# Shaping a nanobody against a heavy-metal-associated domain

The target is a heavy-metal-associated domain-containing protein.

Target sequence: MKKKFKLEDLDCANCAAKMEDAIKKIPGVNDASVSFMTQKMSIDAEDAKFDEIMKEVVAVCAKVEPDCKILF

Starting nanobody, numbered sequentially rather than by an antibody scheme: EVQLVESGGGLVQPGGSLRLSCAASDYISSFFSIGWYRQAPGKGREFVAAIFSNGRIYYADSVKGRFTISRDNSKNTVYLQMNSLRAEDTAVYYCAADKGDDSIELYWGQGTQVTVSS

Predicted complex (target, then binder):
Amino acid sequence: MKKKFKLEDLDCANCAAKMEDAIKKIPGVNDASVSFMTQKMSIDAEDAKFDEIMKEVVAVCAKVEPDCKILF
Amino acid sequence: EVQLVESGGGLVQPGGSLRLSCAASDYISSFFSIGWYRQAPGKGREFVAAIFSNGRIYYADSVKGRFTISRDNSKNTVYLQMNSLRAEDTAVYYCAADKGDDSIELYWGQGTQVTVSS
């Protein structure tokens, strides 16, 4: 399952790269992109676990940039 | 179908200046963002600077105070003024833009070489 989400308050291009790298390490994530210039992310992950993976994505992103919000 | 064409690259001595231009085939006032990346030999593409549609401007830490991004909507052109150039600024500089559609992918120019060398 591949879904895209808008981001709010992603203010640092290096933070986007850190988020992308951290999300790729979550078990069940097939691929991920975090784009500073578009203020969006794309997550490709296992269908059955997608909602649980997105909870971990939220947690990982909050560690990198607490003010950045993923818009569901 | 957005086309971006960079120009203004060249060879310059350390401490010198260059101004890069990125001409767009569509109105840059309609873009969500437009800016510059660079790629040094053997490295990945690195963010340099961008202007967003809300007027915010961002710079990489490595170029703050030395580079200035600006735009001229009447010419559909974005500029990167590069001052106090250093050897580590040597790279191919790419213009990149987001039209603000549903895509996560950027439009890219062909790149212009900047070489800072004695």

All the structures and binding effects that follow are computed predictions, not measurements.

## Design 1

We begin in the binder's CDR1, changing phenylalanine 31 to tyrosine and isoleucine 34 to methionine. Phe31 has no stable contact with the target, and Ile34 only grazes target Met37. Does this pair weaken or strengthen the predicted association?

It weakens it, so the starting sequence remains our template. The new residues engage no more than the old ones. Binder Leu106 gains target Thr38, but binder Phe32 leaves Thr38 and Gln39, and binder Ser33 loses its hydrogen bond to the Met37 backbone. The substitutions may unsettle their neighbours in the loop.

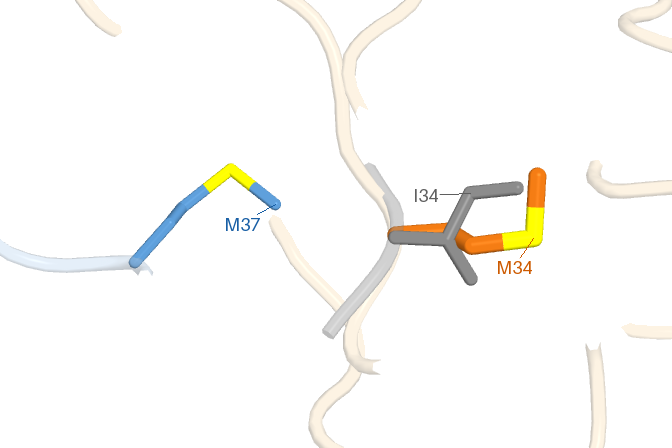
Isoleucine 34 to methionine, with the old side chain gray, the new one orange and target Met37 blue. Only one of the repeated predictions is pictured each time, with dashes for its possible hydrogen bonds; some don't hold up in repeat predictions, and the text doesn't count them.

## Design 2

Now take serine 33 to tyrosine and leucine 106 to tyrosine. Both original binder residues rest against target Met37, and the serine hydrogen-bonds to its backbone. Would you class predicted binding as increased, decreased or unchanged?

Greatly decreased. The binder can no longer be placed reliably on the target. Two bulky rings may overcrowd the space around Met37, though we cannot blame either alone.

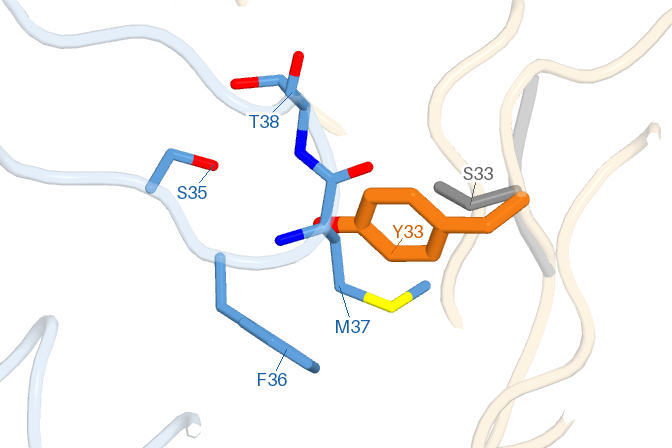
Serine 33 to tyrosine, overlaid on the template's pose beside target Phe36, Met37 and Thr38.

## Design 3

Binder Gly35 just brushes target Met37, while binder Asp98 lies against Thr38. Could changing glycine 35 to tyrosine and aspartate 98 to asparagine cost the binder some of its modelled grip?

Yes, it loosens sharply, and no dependable arrangement of the complex emerges. Asparagine is about the size of aspartate, so the likelier culprit is a ring where glycine left room for Met37.

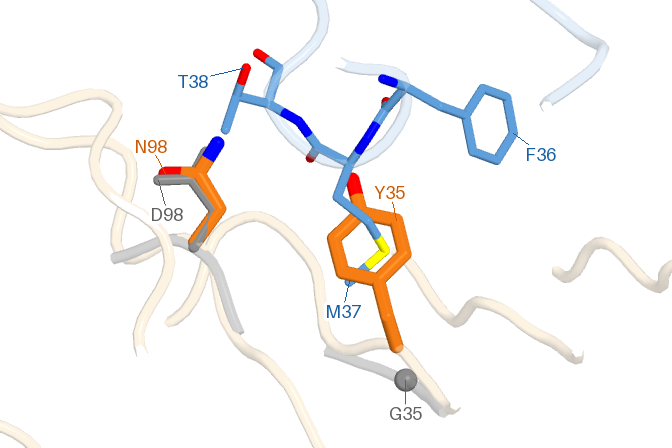
Glycine 35 to tyrosine and aspartate 98 to asparagine, overlaid on the template's pose near target Met37 and Thr38.

## Design 4

In CDR3, Ile104 lies across the target's strand residues Ser33, Ser35, Lys40 and Met41. Does isoleucine 104 to valine weaken or strengthen the computed association?

It weakens it. Valine meets only target Lys4 and Lys40, and binder Phe52 loses target Gln39. In this version of the loop, the shorter side chain seems to cover the strands less well.

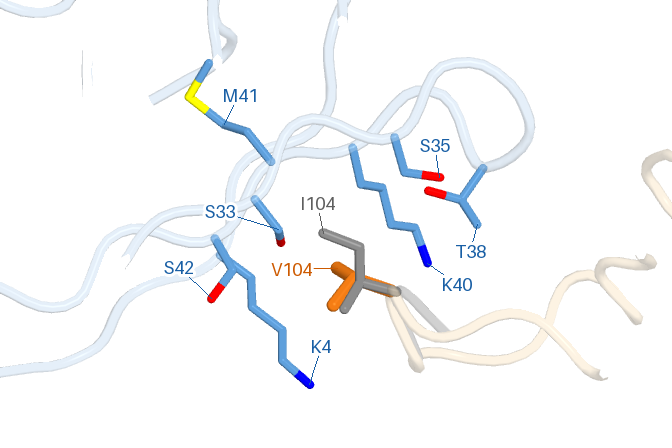
Isoleucine 104 to valine among target Lys4, Ser33, Ser35, Lys40 and Met41.

## Design 5

Next come tyrosine 58 to histidine and aspartate 98 to histidine. Tyr58, in CDR2, leans on target Asp11 and Phe36 and hydrogen-bonds to Asp11, while Asp98 touches target Thr38. Is predicted binding increased, decreased or unchanged?

Decreased. Both histidines keep the packing, and binder Ala96 reaches target Met37, but the hydrogen bond disappears and binder Phe52 parts from Gln39. Histidine may be too short to stand in for the tyrosine hydroxyl, although either substitution could be responsible.

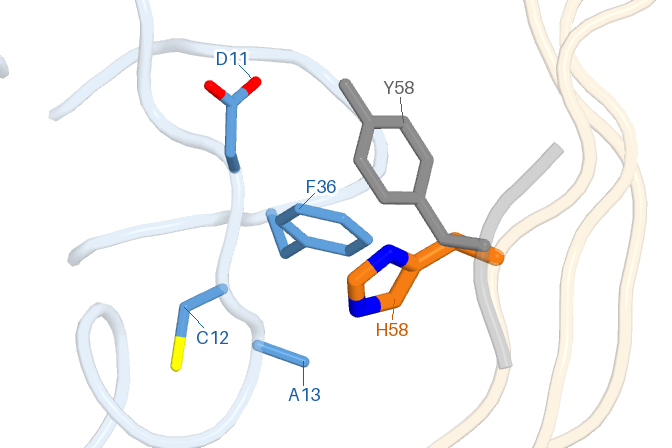
Tyrosine 58 to histidine beside target Asp11 and Phe36.

## Design 6

In CDR3, the Asp102 backbone hydrogen-bonds to target Lys4, and Ile104 covers the strands. Could aspartate 102 to tryptophan with isoleucine 104 to glutamine cost some predicted grip?

Yes, the grip loosens. Trp102 keeps the backbone bond and lies along target Lys4, Lys6 and Lys40, but Gln104 hardly reaches even Lys4. The added surface apparently cannot replace a nonpolar anchor at 104.

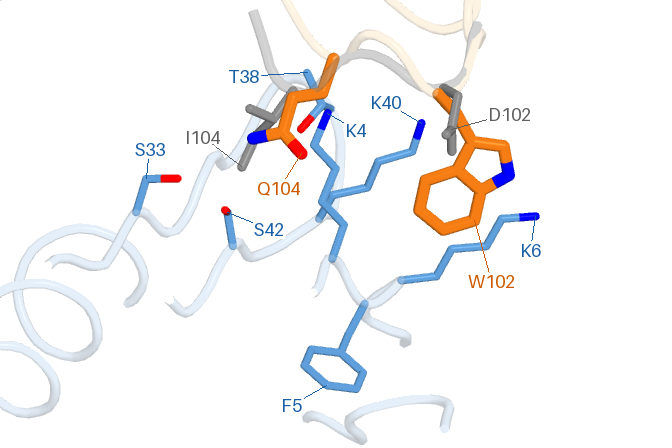
Aspartate 102 to tryptophan and isoleucine 104 to glutamine near target Lys4, Lys6 and Lys40.

## Design 7

Consider isoleucine 104 to leucine, again at the binder position facing target Ser33, Ser35, Lys40 and Met41. Does it weaken or strengthen the modelled association?

It strengthens it, and this design becomes the template. Leucine trades target Ser33 for Lys4 and keeps the other partners. It matches isoleucine in size but branches farther out, which may fit better against the hydrocarbon stems of the lysines.

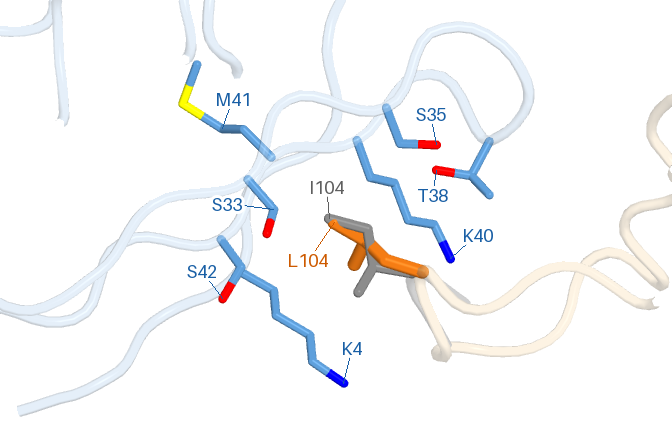
Isoleucine 104 to leucine among target Lys4, Ser35, Lys40 and Met41.

## Design 8

We change tyrosine 58 to phenylalanine and leucine 106 to proline. Tyr58 engages target Asp11 and Phe36, and Leu106, in CDR3, touches target Met37. Would you call computed binding increased, decreased or unchanged?

Essentially unchanged, so the template stays. Phe58 keeps the packing without the hydrogen bond, and Pro106 meets both Met37 and Thr38. Binder Asp102 gains a salt bridge to target Lys4. The backbones of binder Ser103 and Leu104 bond to target Lys40 and Ser35 respectively, though Leu104 stops packing against Lys4 and Ser35. Gains and losses plausibly cancel.

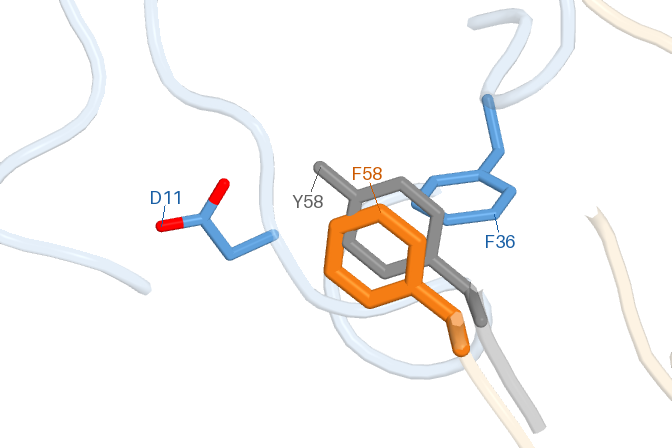
Tyrosine 58 to phenylalanine beside target Asp11 and Phe36.

## Design 9

Now pair leucine 104 to valine with leucine 106 to proline. The first leucine contacts target Lys4, Ser35, Lys40 and Met41, and the second Met37. Could the binder lose some expected grip?

No, the grip tightens, and both substitutions enter the template. Val104 nestles against target Lys4, Lys40, Met41 and Ser42, with backbone hydrogen bonds to Ser35 and Thr38. Pro106 covers target Met37 and Thr38, and binder Ala96 joins it at Met37. Binder Ser103 gains a backbone bond to Lys40 as Asp102 loses its bond to Lys4.

Recall that valine alone fares worse in design 4. Proline restricts the backbone, and may set the loop where a smaller side chain fits.

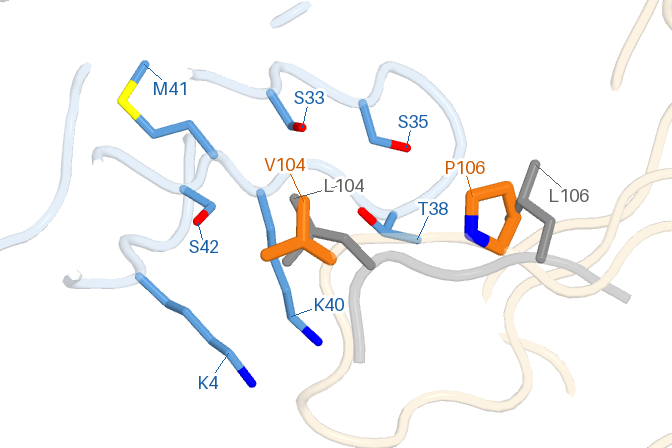
Leucine 104 to valine and leucine 106 to proline near target Ser35, Thr38, Lys40 and Ser42.

## Design 10

Staying in CDR3, we change aspartate 98 to serine and lysine 99 to isoleucine. Asp98 sits against target Thr38, and Lys99 has no lasting partner on the target. Does the predicted association weaken or strengthen?

It strengthens, and both are carried forward. Ser98 still touches Thr38 and Ile99 remains unengaged, while binder Phe52 loses target Met37 and binder Ser103 loses its bond to Lys40. These contacts do not explain the gain.

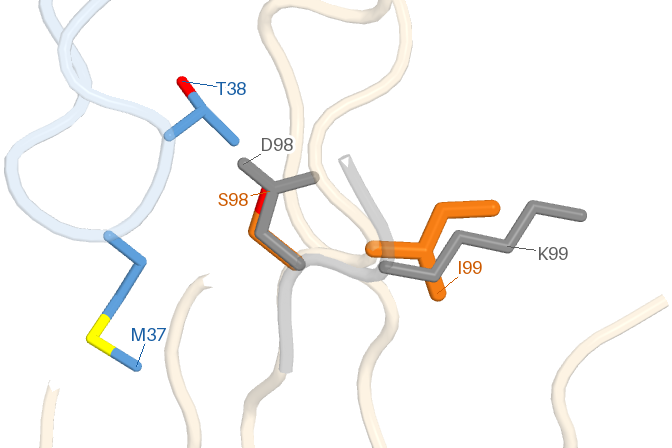
Aspartate 98 to serine and lysine 99 to isoleucine, with target Met37 and Thr38.

## Design 11

In CDR2, Phe52 now rests on target Phe36 and Gln39. With phenylalanine 52 to histidine, is modelled binding increased, decreased or unchanged?

Decreased. His52 holds Phe36 but not Gln39, although binder Phe32 picks up target Met37. A smaller, more polar ring probably covers this patch less effectively.

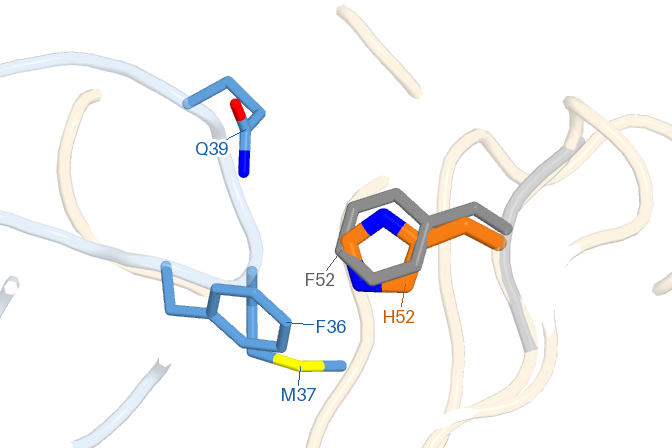
Phenylalanine 52 to histidine beside target Phe36, Met37 and Gln39.

## Design 12

Binder Tyr58 contacts both the acidic Asp11 and the aromatic Phe36 of the target. Could tyrosine 58 to lysine cost some computed grip?

Yes, it loosens. Despite its positive charge, Lys58 forms no salt bridge with Asp11 and touches only Phe36. Binder Phe52 also loses target Gln39. A rigid ring seems better able than a flexible chain to hold a polar group at Asp11.

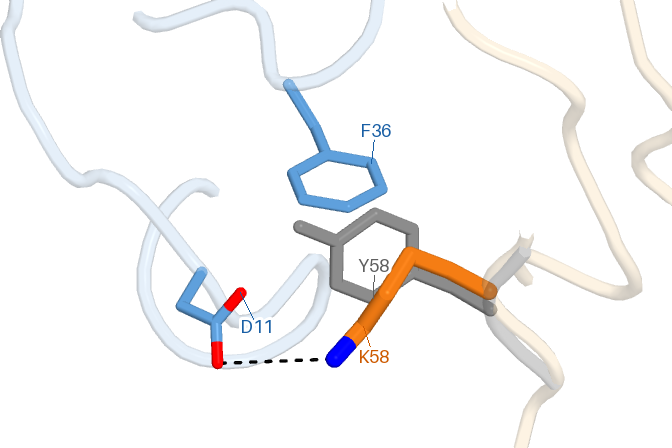
Tyrosine 58 to lysine beside target Asp11 and Phe36.

## Design 13

Return to the binder ring that lies against target Phe36 and Gln39. Does phenylalanine 52 to aspartate weaken or strengthen the predicted association?

It weakens it severely. Asp52 makes no persistent contact, and target Asp11 loses both its salt bridge with binder Arg56 and its hydrogen bond and packing with Tyr58. Replacing a nonpolar ring with a short, charged group probably disturbs the wider CDR2 surface.

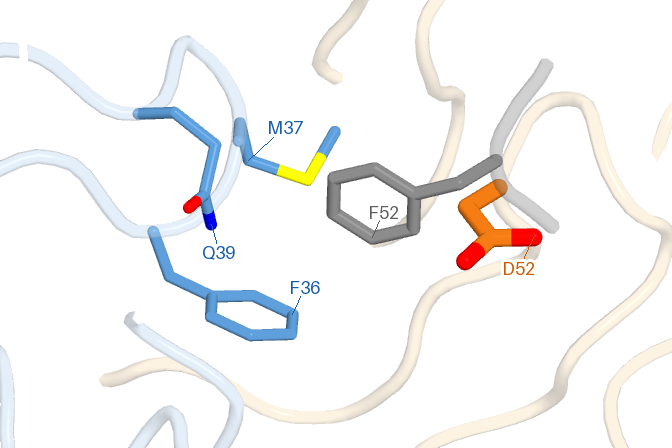
Phenylalanine 52 to aspartate beside target Phe36, Met37 and Gln39.

## Design 14

Try phenylalanine 52 to tyrosine with glycine 100 to serine. Phe52 contacts target Phe36 and Gln39, while Gly100, in CDR3, skims target Lys40. Is expected binding increased, decreased or unchanged?

Decreased. Tyr52 stays on Phe36 and hydrogen-bonds to its backbone but loses Gln39, and Ser100 finds no regular partner. The new bond may not repay the cost of burying a hydroxyl, or the loop may need glycine's flexibility.

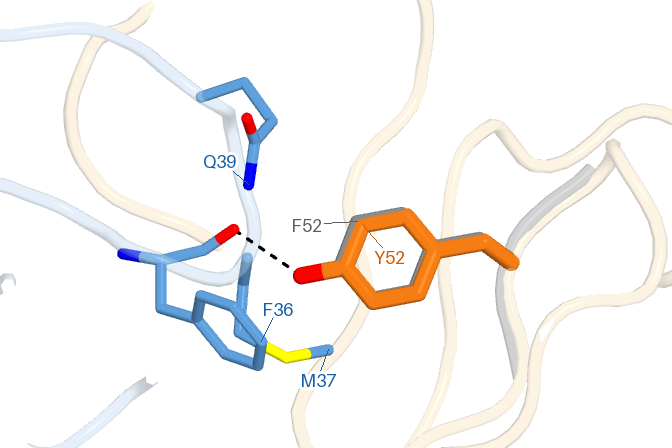
Phenylalanine 52 to tyrosine beside target Phe36, Met37 and Gln39.

## Design 15

Binder Phe32 spans target Thr38 and Gln39, and binder Tyr58 bridges Asp11 and Phe36. Could phenylalanine 32 to leucine with tyrosine 58 to tryptophan cost some modelled grip?

Yes, the grip slackens. Leu32 reaches only Thr38. Trp58 keeps the packing but not the hydrogen bond, and binder Arg56 loses its salt bridge to Asp11. Binder Val104 gains target Ser33, which apparently cannot offset these losses.

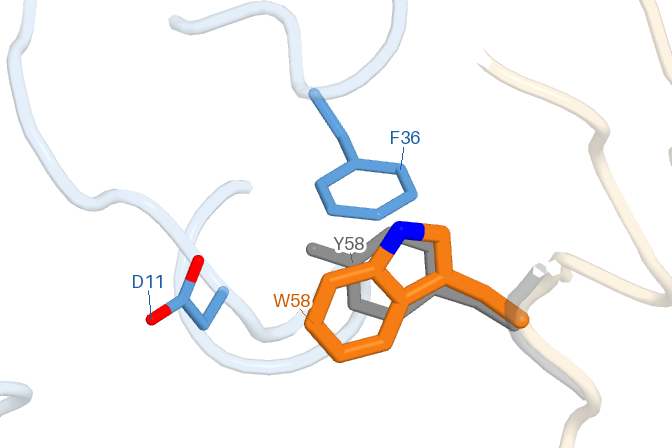
Tyrosine 58 to tryptophan beside target Asp11 and Phe36.

## Design 16

Here we change alanine 50 to proline in CDR2 and serine 98 to lysine in CDR3. The originals touch target Met37 and Thr38, respectively. Does the computed association weaken or strengthen?

It weakens greatly, leaving no trustworthy model of the complex. Proline might distort the backbone beside Met37, or lysine might crowd Thr38, but we cannot separate the two.

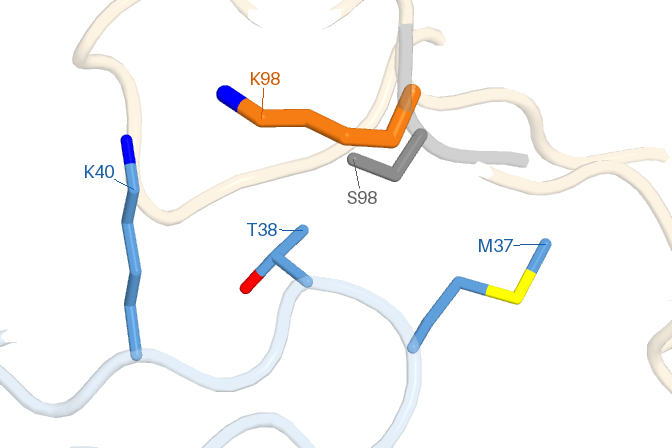
Serine 98 to lysine near target Met37, Thr38 and Lys40.

## Design 17

Binder Ile34 lightly touches target Met37, and Arg56, in CDR2, forms the salt bridge with target Asp11. With isoleucine 34 to glutamine and arginine 56 to isoleucine, is predicted binding increased, decreased or unchanged?

About unchanged, and neither is kept. Gln34 grazes Met37 as before, while Ile56 has no settled contact. The salt bridge may be worth little, as is common for charge pairs exposed to water, unless Gln34 somehow compensates.

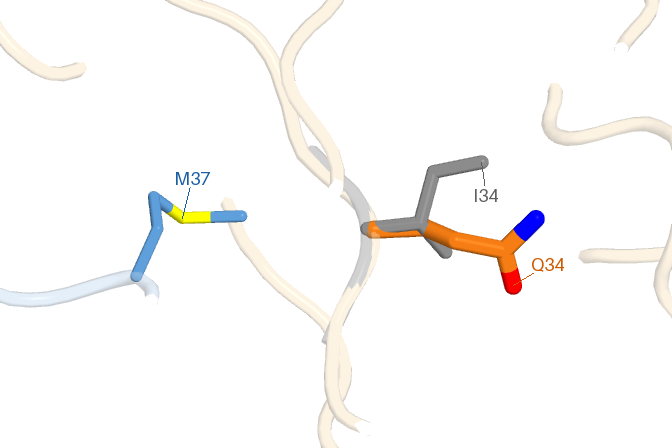
Isoleucine 34 to glutamine near target Met37.

## Design 18

Could phenylalanine 52 to glutamine, at the binder's contact with target Phe36 and Gln39, cost some predicted grip?

Yes, it loosens. Gln52 leaves Phe36 and scarcely reaches Gln39, though binder Phe32 gains target Met37. Every replacement we have seen here is more polar than phenylalanine, which suggests that this patch prefers a plain nonpolar ring.

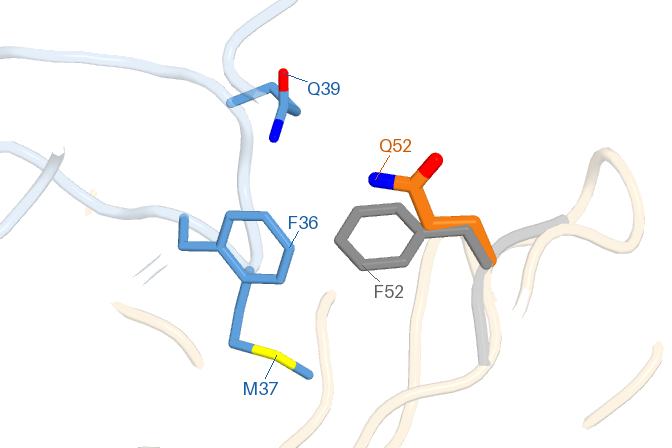
Phenylalanine 52 to glutamine beside target Phe36, Met37 and Gln39.

## Design 19

Take phenylalanine 32 to tyrosine and valine 104 to isoleucine. Phe32 lies on target Thr38 and Gln39. Val104 contacts target Lys4, Lys40, Met41 and Ser42, and its backbone bonds to Ser35 and Thr38. Does the modelled association weaken or strengthen?

It weakens. Both new residues keep all those partners, and binder Phe52 even regains target Met37, so the contacts offer no explanation.

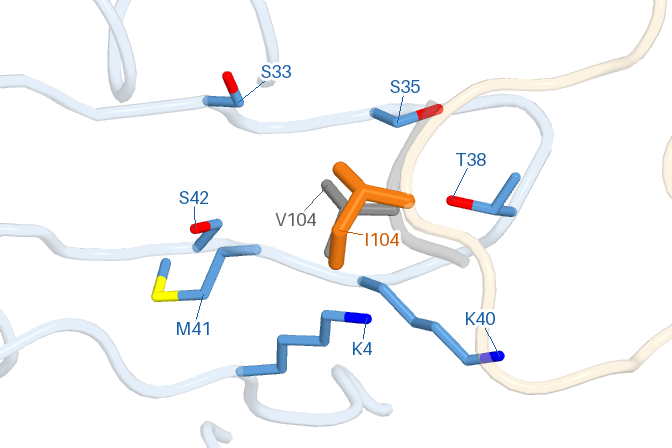
Valine 104 to isoleucine among target Lys4, Lys40, Met41 and Ser42.

## What the target wants

The best overall is design 10, predicted to bind far better than the start. It carries aspartate 98 to serine, lysine 99 to isoleucine, isoleucine 104 to valine and leucine 106 to proline, all in CDR3.

Final sequence: EVQLVESGGGLVQPGGSLRLSCAASDYISSFFSIGWYRQAPGKGREFVAAIFSNGRIYYADSVKGRFTISRDNSKNTVYLQMNSLRAEDTAVYYCAASIGDDSVEPYWGQGTQVTVSS

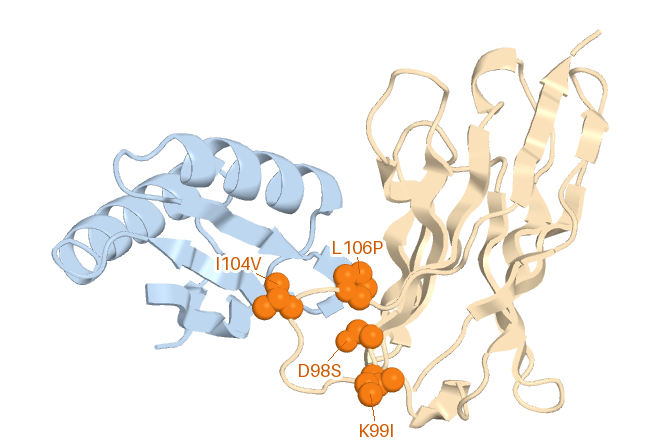
The whole final complex, with the target pale blue, the binder pale orange and the side chains that differ from the start as orange spheres.

The predictions favor a close fit around the target's helical Phe36, Met37 and Thr38. Binder Tyr37, Ala50, Ala96 and Pro106 surround Met37, while binder Ser33 bonds to its backbone. Target Phe36 draws the binder's aromatic Phe47, Phe52 and Tyr58, the last also hydrogen-bonding to Asp11. Binder Phe32 and the small Ser98 cover Thr38.

Along the target's strands, they favor a compact nonpolar residue at binder position 104. Valine does best when paired with proline at 106, a combination in which its backbone bonds to target Ser35 and Thr38.

They disfavor polar replacements for binder Phe52, lysine at 58 and, judging only from paired substitutions, glutamine at 104 and bulky rings crowding target Met37. Snug packing and backbone hydrogen bonds appear to matter more here than pairing charges.